A nanobody against a Poribacteria aspartic protease

The target is a clan AA aspartic protease from a Poribacteria bacterium, and the sequence shown may be one domain of it.

Target sequence: MVRGVVIDHSPYVEVEVFGNRSQTVVTALLDTGFSADLCLPIEIGIALGLELWDVVETELADGTLNLEPSYSAHINWNGELRMVDVILTYSDEALVGTGLLEGKSVNIDFRTGEVMIE

The binder is a nanobody (VHH) of 114 residues that starts as: QVQLVETGGGLVQPGGSLRLSCTASGFTFSGGIMTWYRQAPGKQRELVAVIPLSSGATNYTDSVRGRFTISRDNTKNMVYLQMNSLKPEDTAVYYCNVLTNSSWGQGTQVTVSS

Modelled complex:
């Protein structure tokens, strides 16, 4: 079971992320609108020593195509070490997407501030 | 391994105050979220308060909002819970923890009784 909390009306979890150079715990927004695994601020990705894994083609709403880099990292997710795809962002906020939620139940209680993923 | 020790519990009358302390040790806390939970007899453990280590954006469960205050001392690696206007329904064992840690300490008993 992964535990999280509501802060400023948004659900957050902590993820321990392991890169080639270092490791850190990241506070990440639980974002059901993000369909991949993990999104990290660029500065965190650089500090971890993440290496480019792939370049993926994405289509914008107007039909134009973009090339976006994809990185990989290991995370400690619910006590299990697993390899995940990472997208880097200029934003200061890390995201956990539905890729990490597949097969899980998510409960967010805004009255108590508890978030649980199991 | 994270080691967390809760202190400051006791017996207090309704309307009284207590300050709980949490001493954290074991390894590097970077970017983590410290929490207080409580468990009353026969009930599930419930979240009480949260404080991120990197910011001051605290949160509380509705039943304690305005009465309890979570704080921390970065230089001593300590977290506190100031409990004011205590009610009998606040009677519980209180536990502190880091959000990612699945092991619990012994906690500290708070009893609010007339």
């Amino acid at each position: 079971m992964v535990r999280g909390v509501v802060i400023d009306h948004s659900p957050y979890v902590e993820v321990e992320v392991f890169g080639n150079r270092s490791q850190t715990v990241v506070t990440a927004l639980l974002d059901t609108g993000f369909s991949a695994d993990l999104c990290l601020p660029i500065e965190i990705g650089i500090a971890l020593g993440l290496e480019l894994w792939d370049v993926v083609e994405t289509e914008l709403a107007d039909g134009t195509l973009n090339l976006e880099p994809s990185y990989s990292a290991h995370i400690n997710w619910n006590g299990e070490l697993r390899m995940v795809d990472v997208i880097l962002t200029y934003s200061d906020e890390a995201l956990v997407g539905t890729g990490l939620l597949e097969g899980k139940s998510v409960n967010i209680d805004f009255r108590t501030g508890e978030v649980m993923i199991e | 391994q994270v080691q967390l020790v809760e202190t400051g519990g006791g017996l207090v009358q309704p309307g009284g105050s207590l300050r709980l302390s949490c001493t954290a040790s074991g390894f590097t806390f970077s970017g983590g979220i410290m929490t207080w939970y409580r468990q009353a007899p026969g009930k599930q453990r419930e979240l009480v308060a949260v404080i991120p280590l990197s910011s001051g954006a605290t949160n509380y469960t509705d039943s304690v909002r305005g009465r309890f205050t979570i704080s921390r001392d970065n230089t001593k690696n300590m977290v506190y819970l100031q409990m004011n206007s205590l009610k009998p329904e606040d009677t519980a064992v209180y536990y502190c923890n880091v959000l990612t840690n699945s092991s619990w300490g012994q906690g500290t008993q708070v009893t609010v009784s007339s």

Residues are numbered sequentially along each chain, with no antibody scheme. The target site consists mostly of strands, including Arg3 through Ile7, Tyr12, Glu14, Thr24, Val25, Thr27, Gly113 and Glu114, while Asp8, Arg111 and Thr112 lie in loops. All structures and outcomes here come from computation, and none from experiment.

At the start, binder residues from all three complementarity-determining regions (CDRs) meet target Val5: Ile33, Val50 and Leu99. The binder's framework adds Leu47, Thr61 and Asp62 against target Arg111 through Glu114. Each step mutates the parent sequence, meaning the best design so far.

1. Aspartate in place of Gly31 in CDR1, with valine in place of Ala57 and glycine in place of Asn59 in CDR2, is computed to be strongly unfavorable. In the parent, Gly31 grazes target Glu14 and Thr27, Ala57 grazes target Ile7 and Asp8, and Asn59 hydrogen-bonds to the backbone of target Val6. The variant has no reliable pose. Losing the asparagine side chain may matter, but the three effects cannot be separated.

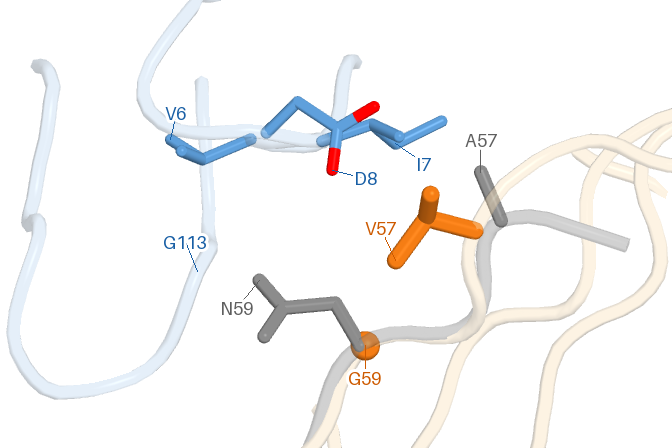
Valine in place of Ala57 and glycine in place of Asn59 are overlaid on the parent pose near target Val6, Ile7 and Asp8, with old side chains gray, new ones orange and target residues blue. Dashes in these pictures mark polar contacts in a single prediction; the text goes by what most predictions agree on, which may be fewer bonds.

2. Aspartate in place of Ser30 in CDR1 is predicted to improve binding, and this variant becomes the parent sequence. Neither residue holds a steady contact with the target. Binder Trp104 now rests against target Arg3, but the contacts do not show how the mutation brings that about.

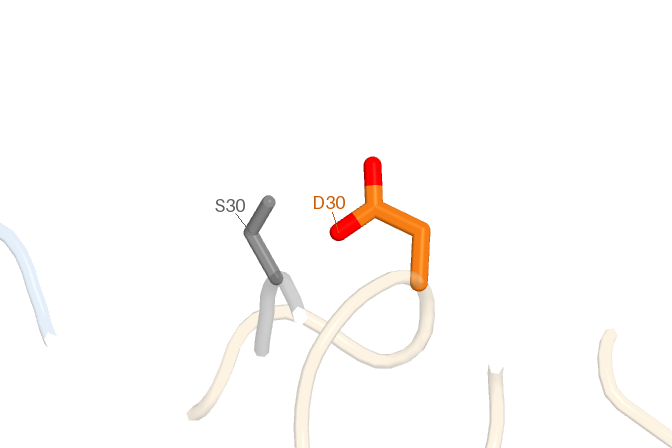
Aspartate in place of Ser30 is shown with the old binder overlaid on the new pose and no target residue near enough to draw.

3. With serine in place of Asp30, lysine in place of Pro52 in CDR2 and valine in place of Leu99 in CDR3, the modelled interaction gets much weaker. The parent's Pro52 lies against target Ile7. Its Leu99 covers target Arg3, Gly4, Val5 and Glu14 and makes a backbone hydrogen bond to Arg3. The shorter valine may fail to span that patch, although the variant cannot be placed confidently and no mutation is isolated.

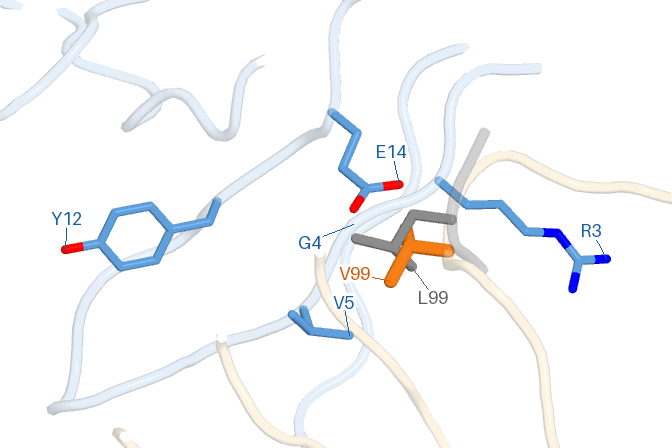
Valine in place of Leu99 is shown with target Arg3, Gly4, Val5, Tyr12 and Glu14.

4. Leucine in place of Gly31 is predicted to impair binding severely. Glycine brushes target Glu14 and Thr27, whereas leucine brushes only Glu14, and binder Val50 loses its packing against target Ile7. In this parent, the added bulk appears to shift the fit without earning a firm contact.

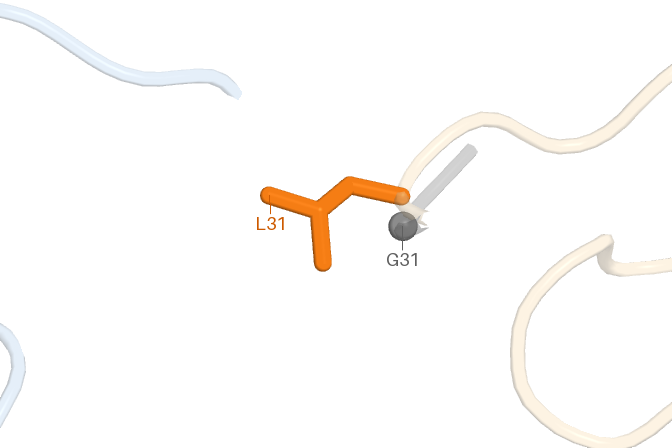
Leucine in place of Gly31 is shown with no target residue close enough to draw.

5. Methionine in place of Gly32, also in CDR1, is computed to be highly unfavorable. The glycine only skims target Glu14, and the variant has no dependable pose, so the contacts leave the loss unexplained.

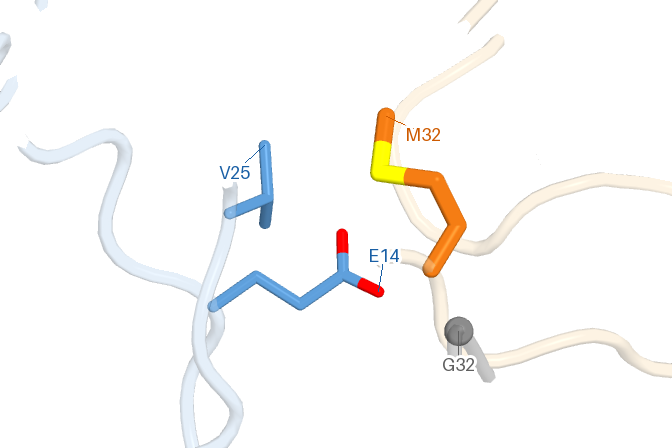
Methionine in place of Gly32 is shown near target Glu14 and Val25.

6. Serine in place of Asn59 makes the modelled interaction far weaker, leaving the binder's placement uncertain. Serine is polar too, but it is shorter than asparagine and may be unable to reach the backbone of target Val6 for the same hydrogen bond.

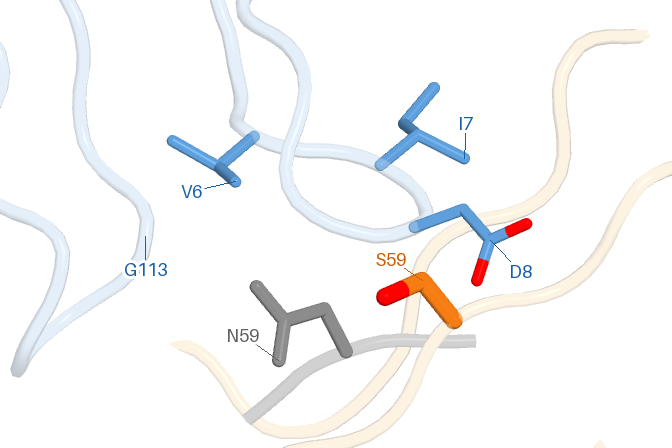
Serine in place of Asn59 is shown with target Val6, Ile7, Asp8 and Gly113.

7. This step combines leucine in place of Gly32, tyrosine in place of Ala57 and isoleucine in place of Asn97 in CDR3, and is predicted to impair binding greatly. The original residues make only glancing contacts: Gly32 with target Glu14, Ala57 with target Ile7 and Asp8, and Asn97 with target Arg3. Crowding is possible, but with no trustworthy pose the cause stays open.

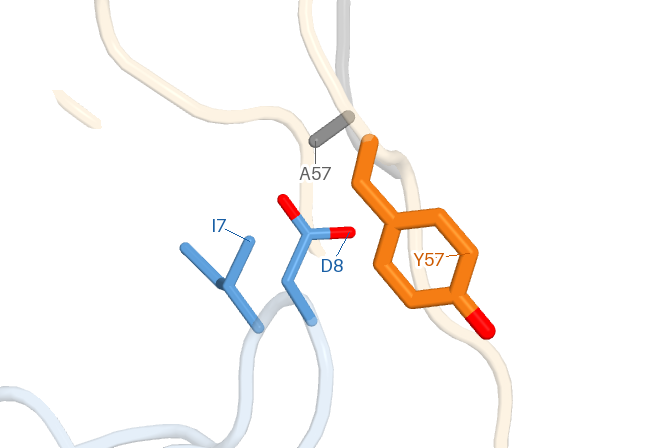
Tyrosine in place of Ala57 is overlaid on the parent pose beside target Ile7 and Asp8.

8. Tryptophan in place of Leu99 is computed to be very unfavorable. Leucine fits across target Arg3, Gly4, Val5 and Glu14, while the variant finds no convincing arrangement. The broad, rigid indole ring probably matches this patch poorly.

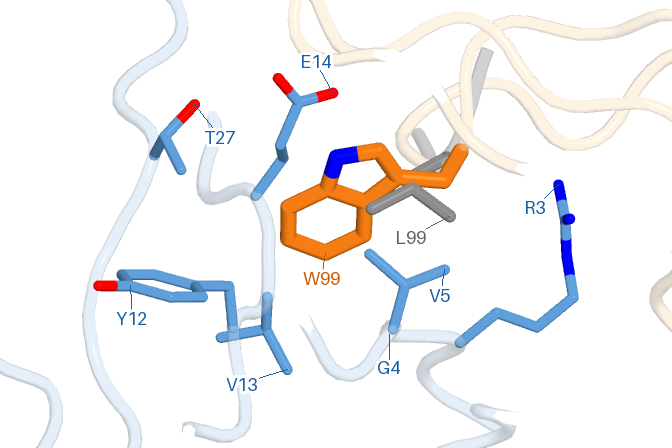
Tryptophan in place of Leu99 is overlaid on the parent pose among target residues including Arg3, Val5, Tyr12 and Glu14.

9. With asparagine in place of Gly32, the modelled interaction gets much weaker. No reliable pose shows what becomes of the light contact with target Glu14. Polar asparagine and nonpolar methionine both fare badly in this parent, which suggests that polarity alone is not the issue.

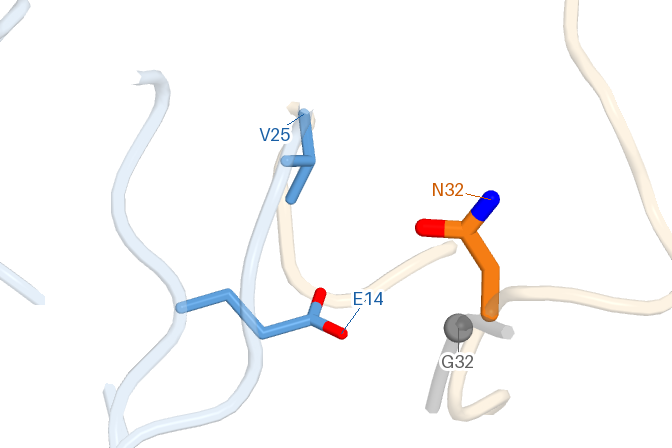
Asparagine in place of Gly32 is overlaid on the parent pose near target Glu14 and Val25.

10. Methionine in place of Leu99 is predicted to impair binding sharply, and the complex cannot be modelled with confidence. Methionine is hydrophobic and similar in size to leucine, but unbranched and more flexible. The surface around target Gly4 and Val5 therefore seems to select for leucine's shape.

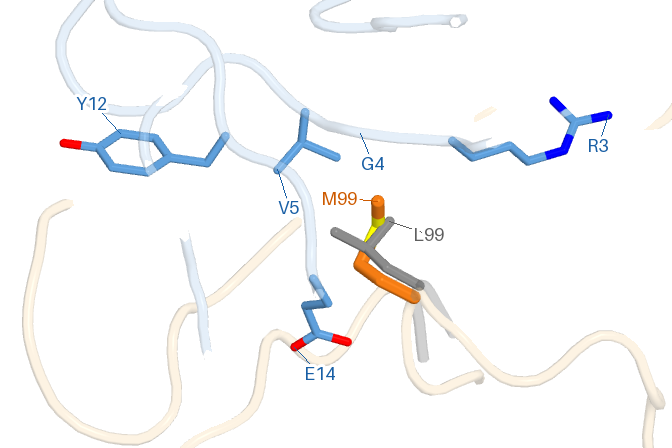
Methionine in place of Leu99 is shown with target Arg3, Gly4, Val5, Tyr12 and Glu14.

11. Lysine in place of Pro52 is computed to be favorable, and it joins Asp30 in the parent sequence. Proline's packing against target Ile7 gives way to light contacts with target Ile7, Tyr12 and Thr27. Binder Gly31 gains a backbone hydrogen bond to target Thr27, binder Ile33 packs against that same threonine, and binder Asn59 settles against target Val6, although binder Trp104 leaves target Arg3. The benefit may come from letting neighboring residues resettle. It also suggests that the loss in step 3 involves the other mutations made there.

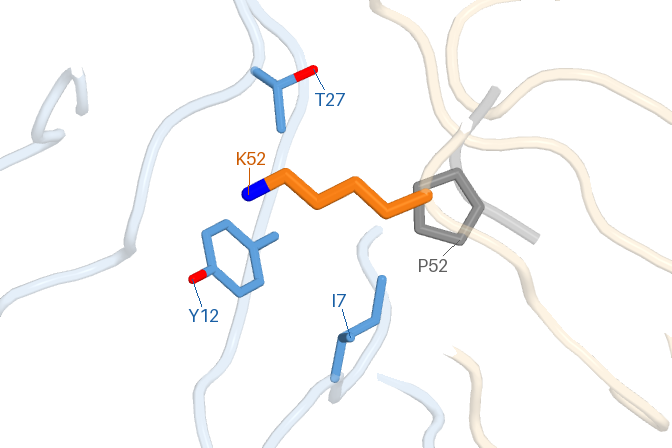
Lysine in place of Pro52 is shown with target Ile7, Tyr12 and Thr27.

12. Isoleucine in place of Thr35 in CDR1, with glutamate in place of Ala57 and arginine in place of Thr58 in CDR2, makes the modelled interaction weaker. Position 35 goes from grazing target Val5 to packing against it, and position 58 still only brushes target Ile7. Glu57, however, brings a negative charge close to target Asp8. Binder Tyr37 and Leu99 lose hydrogen bonds to target Arg3, and binder Leu47 loses its packing against target Gly113. Charge repulsion is a plausible contributor, though it is not tested alone.

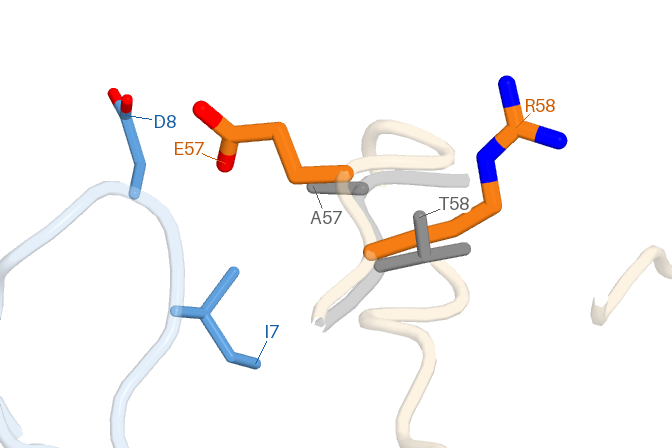
Glutamate in place of Ala57 and arginine in place of Thr58 are shown beside target Ile7 and Asp8.

13. Methionine in place of Gly32, now in the parent carrying Lys52, leaves predicted binding about the same and is not kept. It replaces light contacts with target Glu14 and Thr27 by packing against target Val25. Target Arg3 gains a backbone hydrogen bond from binder Val98 and packing from binder Trp104. In exchange, binder Gly31 loses its bond to target Thr27 and binder Asn59 its packing against target Val6, so gains and losses seem to cancel. The contrast with step 5 shows how much a mutation's effect can depend on its background.

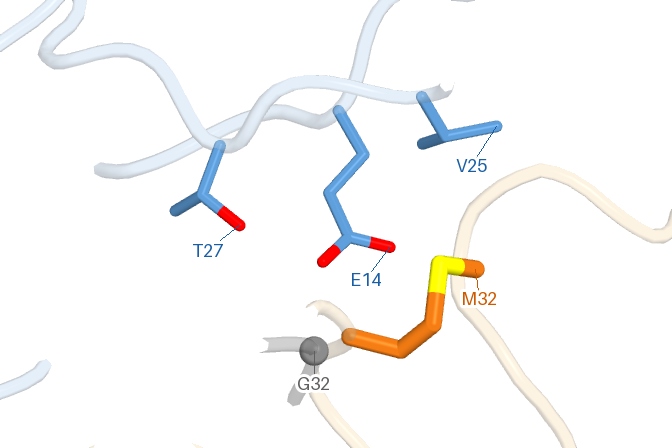
Methionine in place of Gly32 is shown with target Glu14, Val25 and Thr27.

14. Lysine in place of Ile33, alanine in place of Val50 and lysine in place of Leu99 are together computed to be strongly unfavorable. All three parent residues press against target Val5, and Ile33 and Val50 also cover target Ile7. The variant has no credible pose. Adding two charges and shrinking a side chain probably dismantles this hydrophobic cluster, though each mutation's share is unknown.

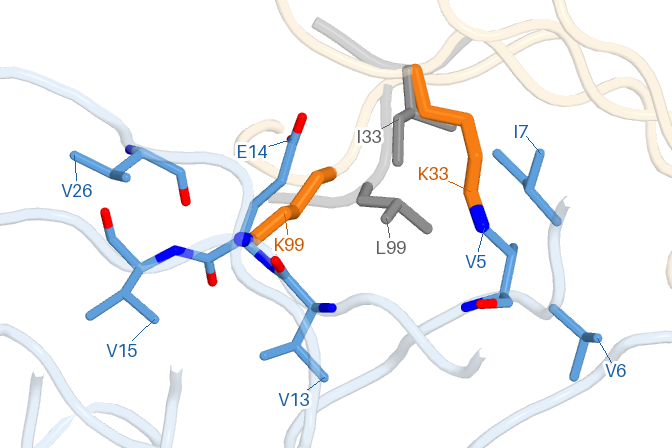
Lysines in place of Leu99 and Ile33 are overlaid on the parent pose near target residues including Val5, Ile7 and Glu14.

15. Leucine in place of Gly31, methionine in place of Gly32 and serine in place of Leu53 in CDR2 are predicted to improve binding, and all three enter the parent sequence. Leu31 gives up the backbone hydrogen bond to target Thr27 and lightly touches target Glu14, Thr24, Val25 and Thr27. Met32 lies against target Val25, while position 53 has no steady target contact before or after. Binder Lys52 now packs against target Ile7, and binder Val98 and Trp104 engage target Arg3 as in step 13. Because Met32 alone is neutral in this background, the gain seems to need Leu31, Ser53 or both, perhaps acting with it.

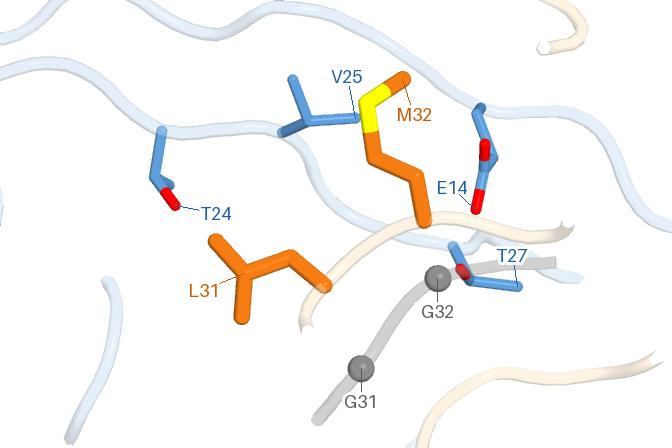
Leucine in place of Gly31 and methionine in place of Gly32 are shown with target Glu14, Thr24, Val25 and Thr27.

16. With leucine in place of Asn59, the modelled interaction gets far weaker and no reliable pose remains. Leucine is close to asparagine in size, but its side chain cannot hydrogen-bond to the backbone of target Val6. Together with step 6, this suggests that the position needs both reach and polarity.

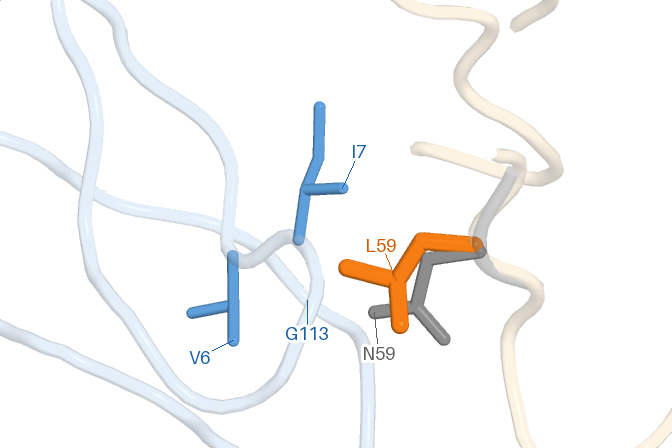
Leucine in place of Asn59 is overlaid on the parent pose near target Val6, Ile7 and Gly113.

The best design comes from step 15 and differs from the start by Asp30, Leu31, Met32, Lys52 and Ser53. Its interface is confidently modelled, and it is predicted to bind far better than the starting nanobody.

Final sequence: QVQLVETGGGLVQPGGSLRLSCTASGFTFDLMIMTWYRQAPGKQRELVAVIKSSSGATNYTDSVRGRFTISRDNTKNMVYLQMNSLKPEDTAVYYCNVLTNSSWGQGTQVTVSS

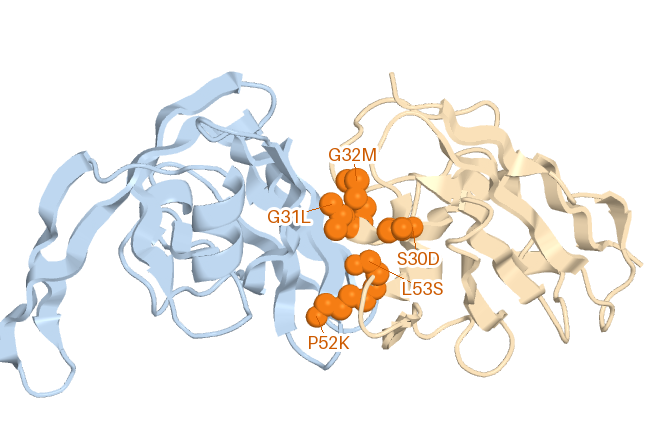
The final complex is shown with the target pale blue, the binder pale orange and the side chains that differ from the start as orange spheres.

Against this target, the predictions favor an aliphatic cluster of binder Ile33, Leu47, Val50 and Leu99 around target Val5, with Ile33 and Val50 extending to target Ile7. Leucine is preferred at binder position 99 over the alternatives tried, as is asparagine at 59, where it bonds to the backbone of target Val6. In the final model, binder Tyr37, Trp104 and the CDR3 backbone hold target Arg3, while binder Thr61 and Asp62 meet target Thr112 and Arg111, though these framework residues are never varied.

The predicted gains come from changes around that core: aspartate at binder position 30, lysine at 52 and, with that lysine present, the combination of Leu31, Ser53 and a Met32 that reaches target Val25. The predictions argue against charging or reshaping the hydrophobic cluster, replacing Asn59, and enlarging position 31 or 32 while Pro52 remains. More tentatively, they also discourage an acidic side chain beside target Asp8.